# A minibinder against a RinA-family phage transcriptional regulator

The binder covered a largely helical surface of a RinA-family phage transcriptional regulator from Lactobacillaceae, where isoleucines and leucines lay among charged and polar side chains.

Target sequence: MGVIKLKKALFDYIAEIISDYPQTNQYIKKREDELTNQFQEFRDENVGGGRAQYKNNTGVQDMAITLAIDKRLNTLKRHAKAVEQCLNECDPDTKAIIEELYIKQHPTLNVYGVAEKVHLSPTTVKKRRIRFFERLSNQLGL

Starting minibinder, 81 residues: SATLEDLRRLLEAPPQGTPEEVTRALMRMVRRVARDTGKSIRQVLVEALDIINESPKVSAEMFFYFVEAARRLLAELRRNQ

Computed backbone of the complex, before any changes:
């Protein structure tokens, strides 16, 4: 009765956010200068406004491309920061569970394998995972 | 003949190969879709980003490779004007 459970759709969405974290973090660290240059490149043809129809259409499309990239990238950055904060705040066992199940590039362990590795029951592993997912969901306002 | 659905399938697939290989595969697909559908490169990029923002199957990694592909394609278009 008293067990709080995440809905399947929310659970799967949180899992995706965690799984995306390593690549997002790596990208942010390597490519910040390119993001700045990308905005500059996308703007160039709209300087001055009031251009020929072809020029205006190109500028509208370049703006749409820039805005869509920025929207997704900012969401990924916000998600990655929240994952990082939750990982830094949790106990070492929970961190190991999340890293083995979702963050490792080629996960080889399921819940039972992770339980053996961290010396906890599979039920405790599942409970720790749910608590982490709930904390991350709360951090993201989900 | 390449369609927007072919592009969706590529974007939703796990990245295969080195970063450079995936980036170039994305560039080739965008060019083929534009050629075969009669749309501009820019229009195909807009439609690809609609897919990326709508589909839960497009990984963050694939999105980052697409960003690089888009940058290269737009730079090519600007050089050829």

Every structure and binding outcome described here was predicted by computation, not measured. Each trial altered the best design so far, called the parent, and was judged against it.

## Ile52→Leu + Val58→Ser + Glu61→Asp

In the starting binder, Ile52 on helix 3 rested against target Arg72, the backbone of loop residue Val58 hydrogen-bonded to that arginine, and Glu61 on helix 4 touched target Gln23. In short, the prediction was worse binding.

Leu52 gained a backbone hydrogen bond to Arg72, and Ser58 added a hydrogen bond of its own. Such bonds may not repay the cost of displacing water, although no single replacement could be blamed.

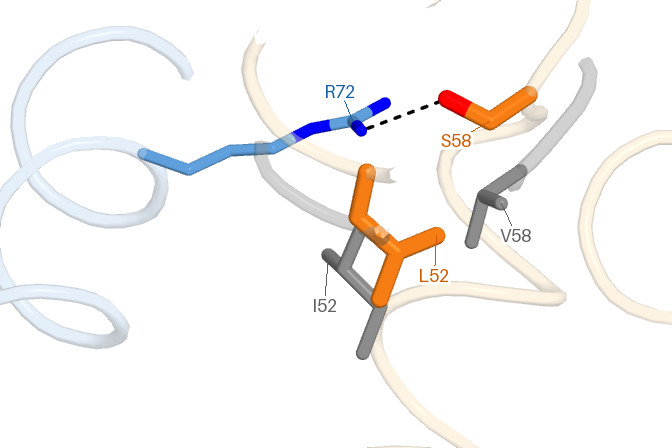
Val58→Ser + Ile52→Leu beside target Arg72, with old side chains gray, new ones orange and target residues blue. In every panel, a dashed line is a polar contact in that particular model; only those that persist from model to model count as bonds in the text.

## Pro56→Arg

Pro56, in the binder's loop, only grazed target Glu16. Its replacement improved predicted affinity, and the variant became the parent.

Arg56 lay against target Tyr13, while binder Asn53 gained a hydrogen bond to the backbone of target Ala68 and contact with target Lys71. Binder Glu61 left Gln23. The gain may have come from arginine's reach to an aromatic ring, or from a loop freed of proline.

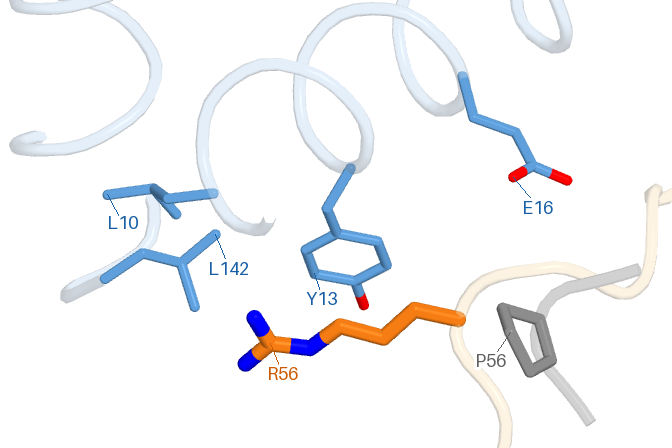
Pro56→Arg with target Leu10, Tyr13, Glu16 and Leu142.

## Val67→Pro + Arg71→Lys

On binder helix 4, Val67 touched target Leu35 and Ile69, and Arg71 touched target Gln38. Considered together, these replacements greatly worsened modelled binding.

No reliable arrangement of the complex emerged. Proline, lacking a backbone amide hydrogen, plausibly disrupted the helix, though the lysine was not tested separately.

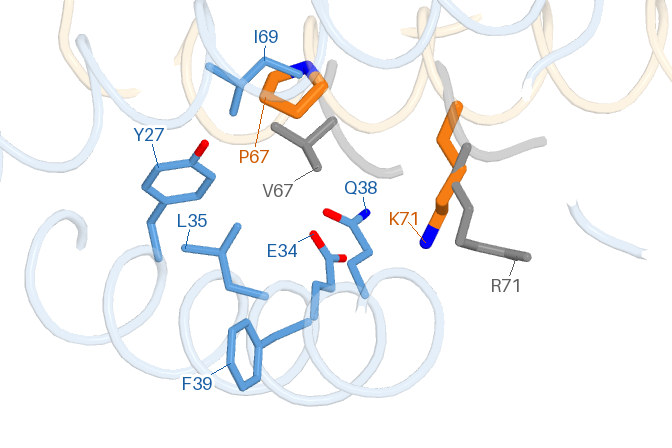
Val67→Pro + Arg71→Lys with target Tyr27, Glu34, Leu35, Gln38, Phe39 and Ile69.

## Val58→Pro

Binder Val58 held target Arg72 through a backbone hydrogen bond. Proline probably left the binder holding about as tightly, by the prediction, and was not kept.

Pro58 only brushed Arg72. Binder Asn53 lost target Lys71 while binder Glu61 regained target Gln23, so small changes may have cancelled.

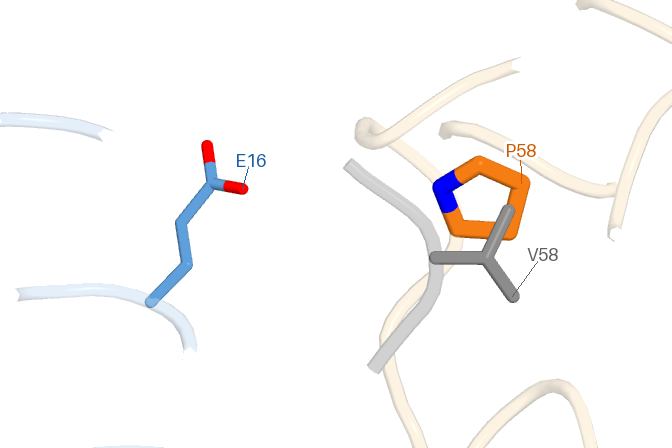
Val58→Pro with target Glu16.

## Leu49→Phe + Ile52→Leu

Binder Leu49, on helix 3, covered target Ile65, Ala68 and Ile69, and Ile52 met target Arg72. The pair was expected to leave binding much as it was, so the parent stood.

Phe49 covered the same residues, and Leu52 made a backbone hydrogen bond to Arg72. The nonpolar patch apparently accepted a ring without rewarding it.

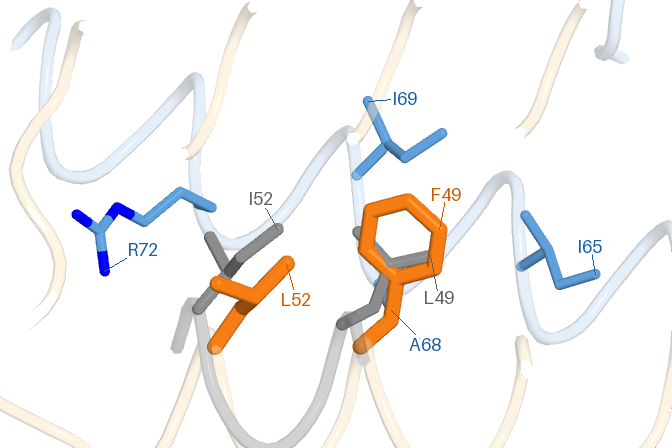
Leu49→Phe + Ile52→Leu with target Ile65, Ala68, Ile69 and Arg72.

## Phe63→Leu

Phe63, on binder helix 4, nestled among target Ile69, Arg72, Leu73 and Leu76. The computed verdict, briefly, was far worse binding.

The variant could not be placed with confidence, leaving no contacts to explain the loss. Hydrophobic character alone seemed insufficient here.

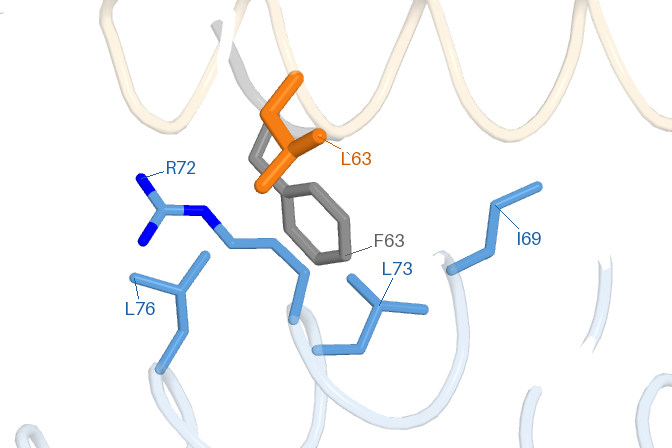
Phe63→Leu with target Ile69, Arg72, Leu73 and Leu76.

## Phe63→Thr

The same binder ring, set against target Ile69, Arg72, Leu73 and Leu76, next gave way to threonine. Predicted affinity remained about the same, and the parent was retained.

Thr63 touched only Leu76, and binder Asn53 and Val58 lost their hydrogen bonds to target Ala68 and Arg72, respectively. The contacts did not explain why threonine was tolerated when leucine was not.

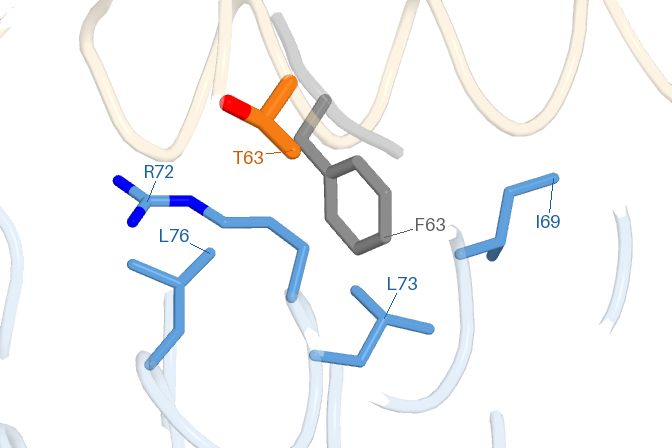
Phe63→Thr with target Ile69, Arg72, Leu73 and Leu76.

## Arg56→Glu + Arg71→Asp

Binder Arg56 leaned on target Tyr13, and binder Arg71 on target Gln38. Taken together, the charge reversals made modelled binding much worse.

Glu56 had no lasting contact, and binder Asn53 lost target Lys71, although Asp71 formed a salt bridge with target Arg31. Losing Tyr13 was a plausible cause, but the replacements were not separated.

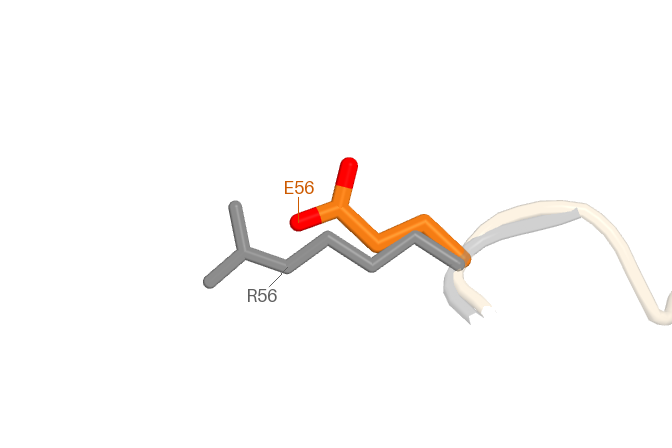
Arg56→Glu, with the old binder laid onto the new pose and no target residue near enough to draw.

## Glu61→Phe

In the parent, binder Glu61 had no settled partner on the target. With phenylalanine, the modelled binder probably held just as tightly, and the parent stayed.

Phe61 reached target Gln23, but a ring against this polar side chain seemingly added little.

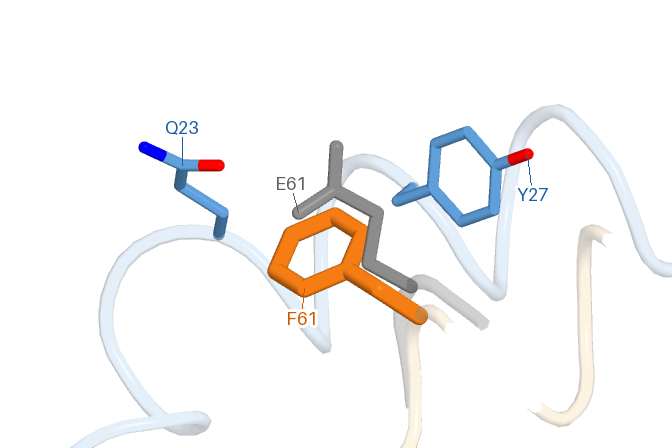
Glu61→Phe with target Gln23 and Tyr27.

## Phe63→Asp

This trial put an acid where binder Phe63 met target Ile69, Arg72, Leu73 and Leu76. It was expected to weaken binding severely.

No dependable pose was found. Burying a charge among mostly nonpolar side chains was probably costly, even with Arg72 nearby.

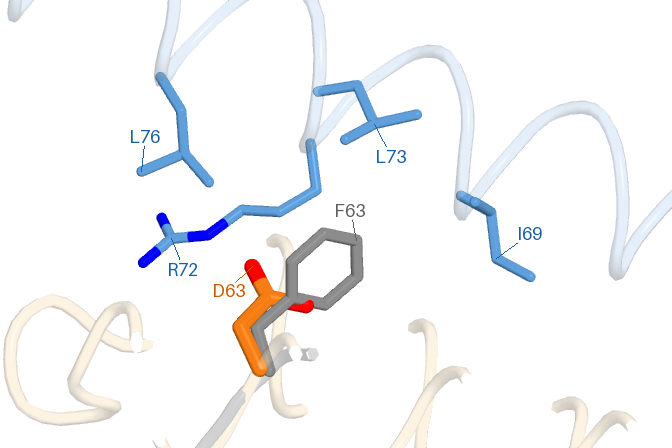
Phe63→Asp, laid onto the earlier design's pose, with target Ile69, Arg72, Leu73 and Leu76.

## Phe63→Val

Valine then took the place of binder Phe63 amid target Ile69, Arg72, Leu73 and Leu76. In short, far worse binding was predicted.

Val63 retained Arg72 and Leu76, while binder Asn53 and Val58 lost the same contacts as with threonine. Since valine and threonine are similar in shape, the hydroxyl may have mattered, but no contact showed how.

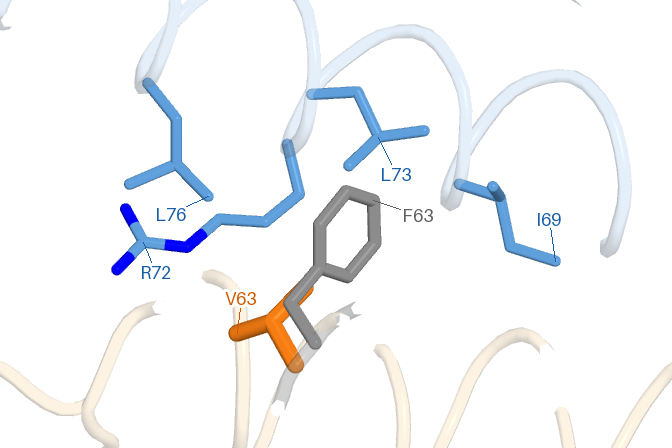
Phe63→Val with target Ile69, Arg72, Leu73 and Leu76.

## Ala60→Trp + Arg71→Trp

On binder helix 4, Ala60 sat against target Asp20 and Leu76, and Arg71 against target Gln38. The tryptophans left computed affinity essentially unchanged and were not adopted.

Trp60 additionally reached target Gln23, Thr24 and Tyr27, and Trp71 hydrogen-bonded to Gln38. There appeared to be room for bulk, but little to gain from covering this rather polar surface.

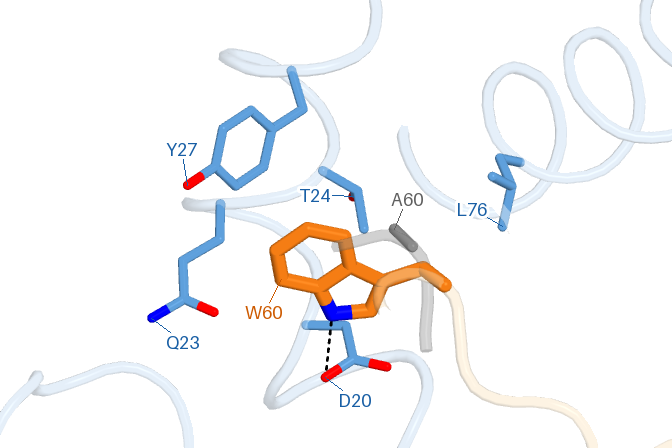
Ala60→Trp with target Asp20, Gln23, Thr24, Tyr27 and Leu76.

## Asn53→Trp

Asn53, on binder helix 3, hydrogen-bonded to the backbone of target Ala68 and touched target Lys71 and Arg72. Here was a replacement that worsened binding in the model.

Trp53 kept only the Lys71 contact. The small amide presumably suited the target's backbone in a way the bulky indole could not.

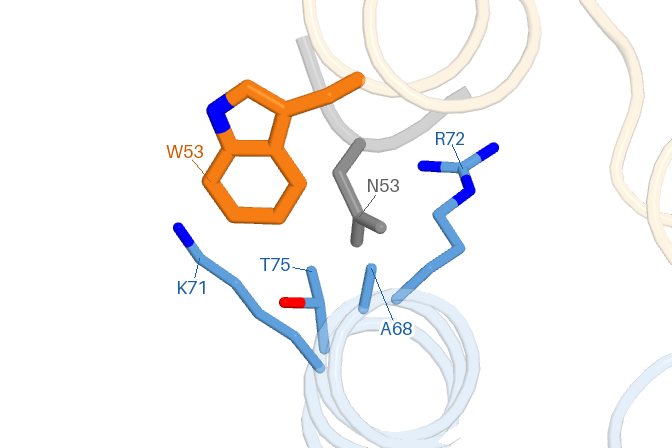
Asn53→Trp with target Ala68, Lys71, Arg72 and Thr75.

## Val46→Ala + Glu61→Asp

Val46, on binder helix 3, pressed against target Ile65, while binder Glu61 lacked a steady contact. The pair probably left the binder holding more tightly, according to the prediction, and both replacements passed into the parent.

Ala46 only skimmed Ile65, Asp61 grazed target Gln23 and Tyr27, and binder Ile52 gained a backbone hydrogen bond to target Arg72. Shorter side chains may have let the helices settle, though neither replacement could be credited alone.

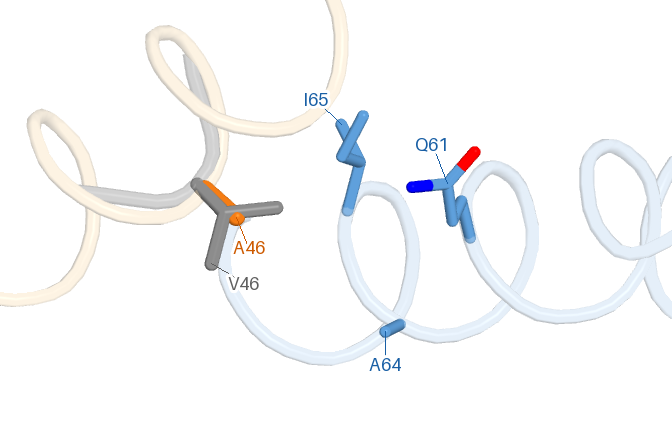
Val46→Ala with target Gln61, Ala64 and Ile65.

## Leu10→Arg + Phe63→Thr + Leu74→Ile

Binder Leu10, on helix 1, made no persistent target contact. On helix 4, Phe63 met target Ile69, Arg72, Leu73 and Leu76, and Leu74 met target Ile65. The combination was expected to improve binding and became the parent.

Arg10 remained unengaged, Thr63 touched only Leu76, and Ile74 kept Ile65. Binder Phe64 gained target Thr24, while binder Ile52 lost its hydrogen bond to Arg72. These contacts did not clearly explain the gain, and threonine alone had been neutral in an earlier parent.

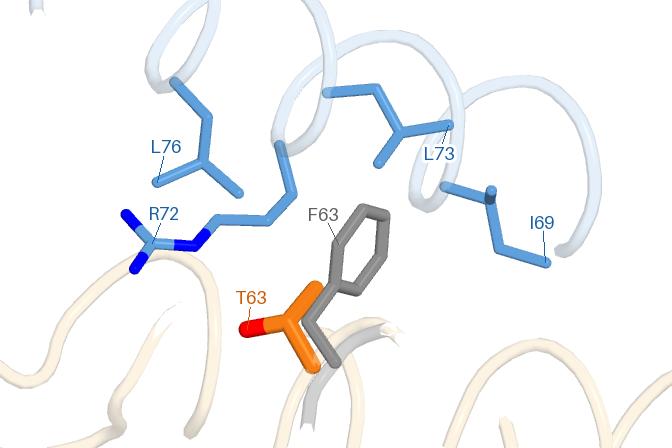
Phe63→Thr with target Ile69, Arg72, Leu73 and Leu76.

## Arg42→Glu

Arg42, on binder helix 3, lay along target Thr58, Gln61, Asp62 and Ile65, forming a salt bridge with Asp62. The prediction, put briefly, was far weaker binding.

Glu42 found no stable partner and the binder shifted, with its Leu45 leaving target Ile65 and its Ala60 losing a backbone hydrogen bond to target Asp20. Repulsion from Asp62 had probably replaced an attraction that positioned the helix.

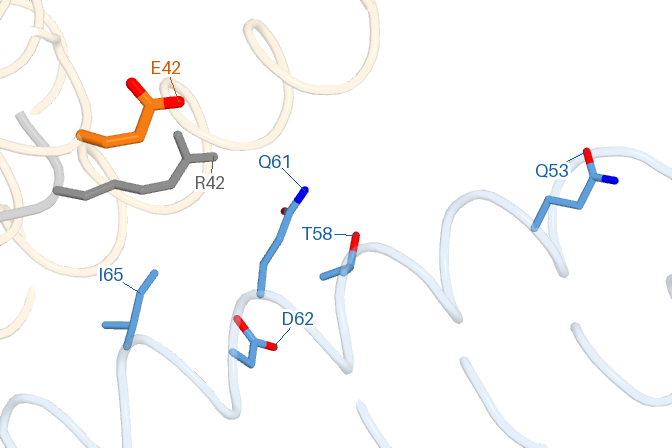
Arg42→Glu with target Gln53, Thr58, Gln61, Asp62 and Ile65.

## Arg42→Pro + Ala46→Met + Ala60→Lys

Binder Arg42 paired with target Asp62, Ala46 skimmed target Ile65, and Ala60 met target Asp20 and Leu76. The replacements probably left the modelled binder holding far less tightly and were discarded.

No trustworthy complex resulted. Loss of the salt bridge, a helix distorted by proline, or crowding by the longer side chains could each have contributed.

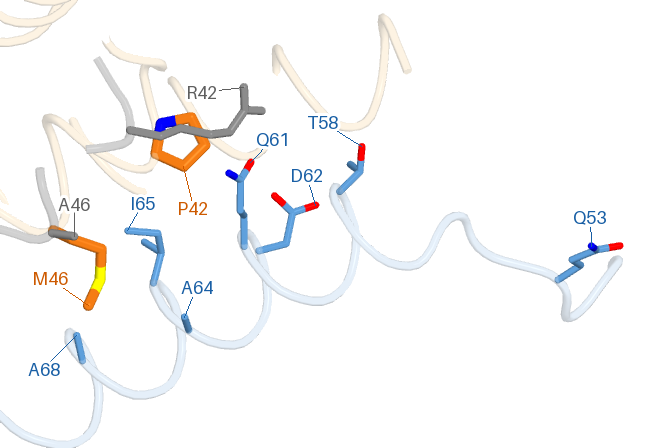
Arg42→Pro + Ala46→Met with target Thr58, Gln61, Asp62, Ala64, Ile65 and Ala68.

## The resulting design

The best design carried Leu10→Arg + Val46→Ala + Pro56→Arg + Glu61→Asp + Phe63→Thr + Leu74→Ile. It was predicted to bind far better than the start, through a confidently modelled interface.

Final sequence: SATLEDLRRRLEAPPQGTPEEVTRALMRMVRRVARDTGKSIRQVLAEALDIINESRKVSADMTFYFVEAARRLIAELRRNQ

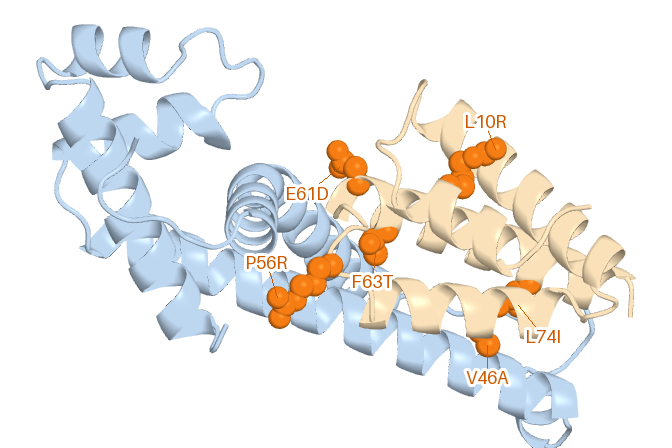
The whole final complex, with the target pale blue, the binder pale orange and side chains that differ from the start as orange spheres.

## What the target wanted from a binder

The predictions favored a nonpolar centre, with binder Leu45, Leu49, Val67 and Ile74 over the patch around target Ile65 and Ile69, and binder Phe64 against target Thr24, Tyr27, Leu73 and Leu76. Around it, they favored binder arginines at 42 and 78 facing target Asp62, an arginine at 56 reaching target Tyr13, and an asparagine at 53 bonding to the target's backbone. The backbone of binder residues 58 to 60 engaged target Arg72, Glu16 and Asp20. Several of these positions, including 45, 64 and 78, were never varied, so their roles were inferred from contacts alone.

Shorter side chains at binder positions 46 and 61 were favored as a pair. Position 63 accepted phenylalanine or threonine, but not leucine, valine or aspartate, and added aromatic bulk at 49, 60, 61 and 71 brought no evident gain. The predictions argued against an acid at 42, tryptophan at 53, paired acids at 56 and 71, and combinations that put proline into the binder's interface helices.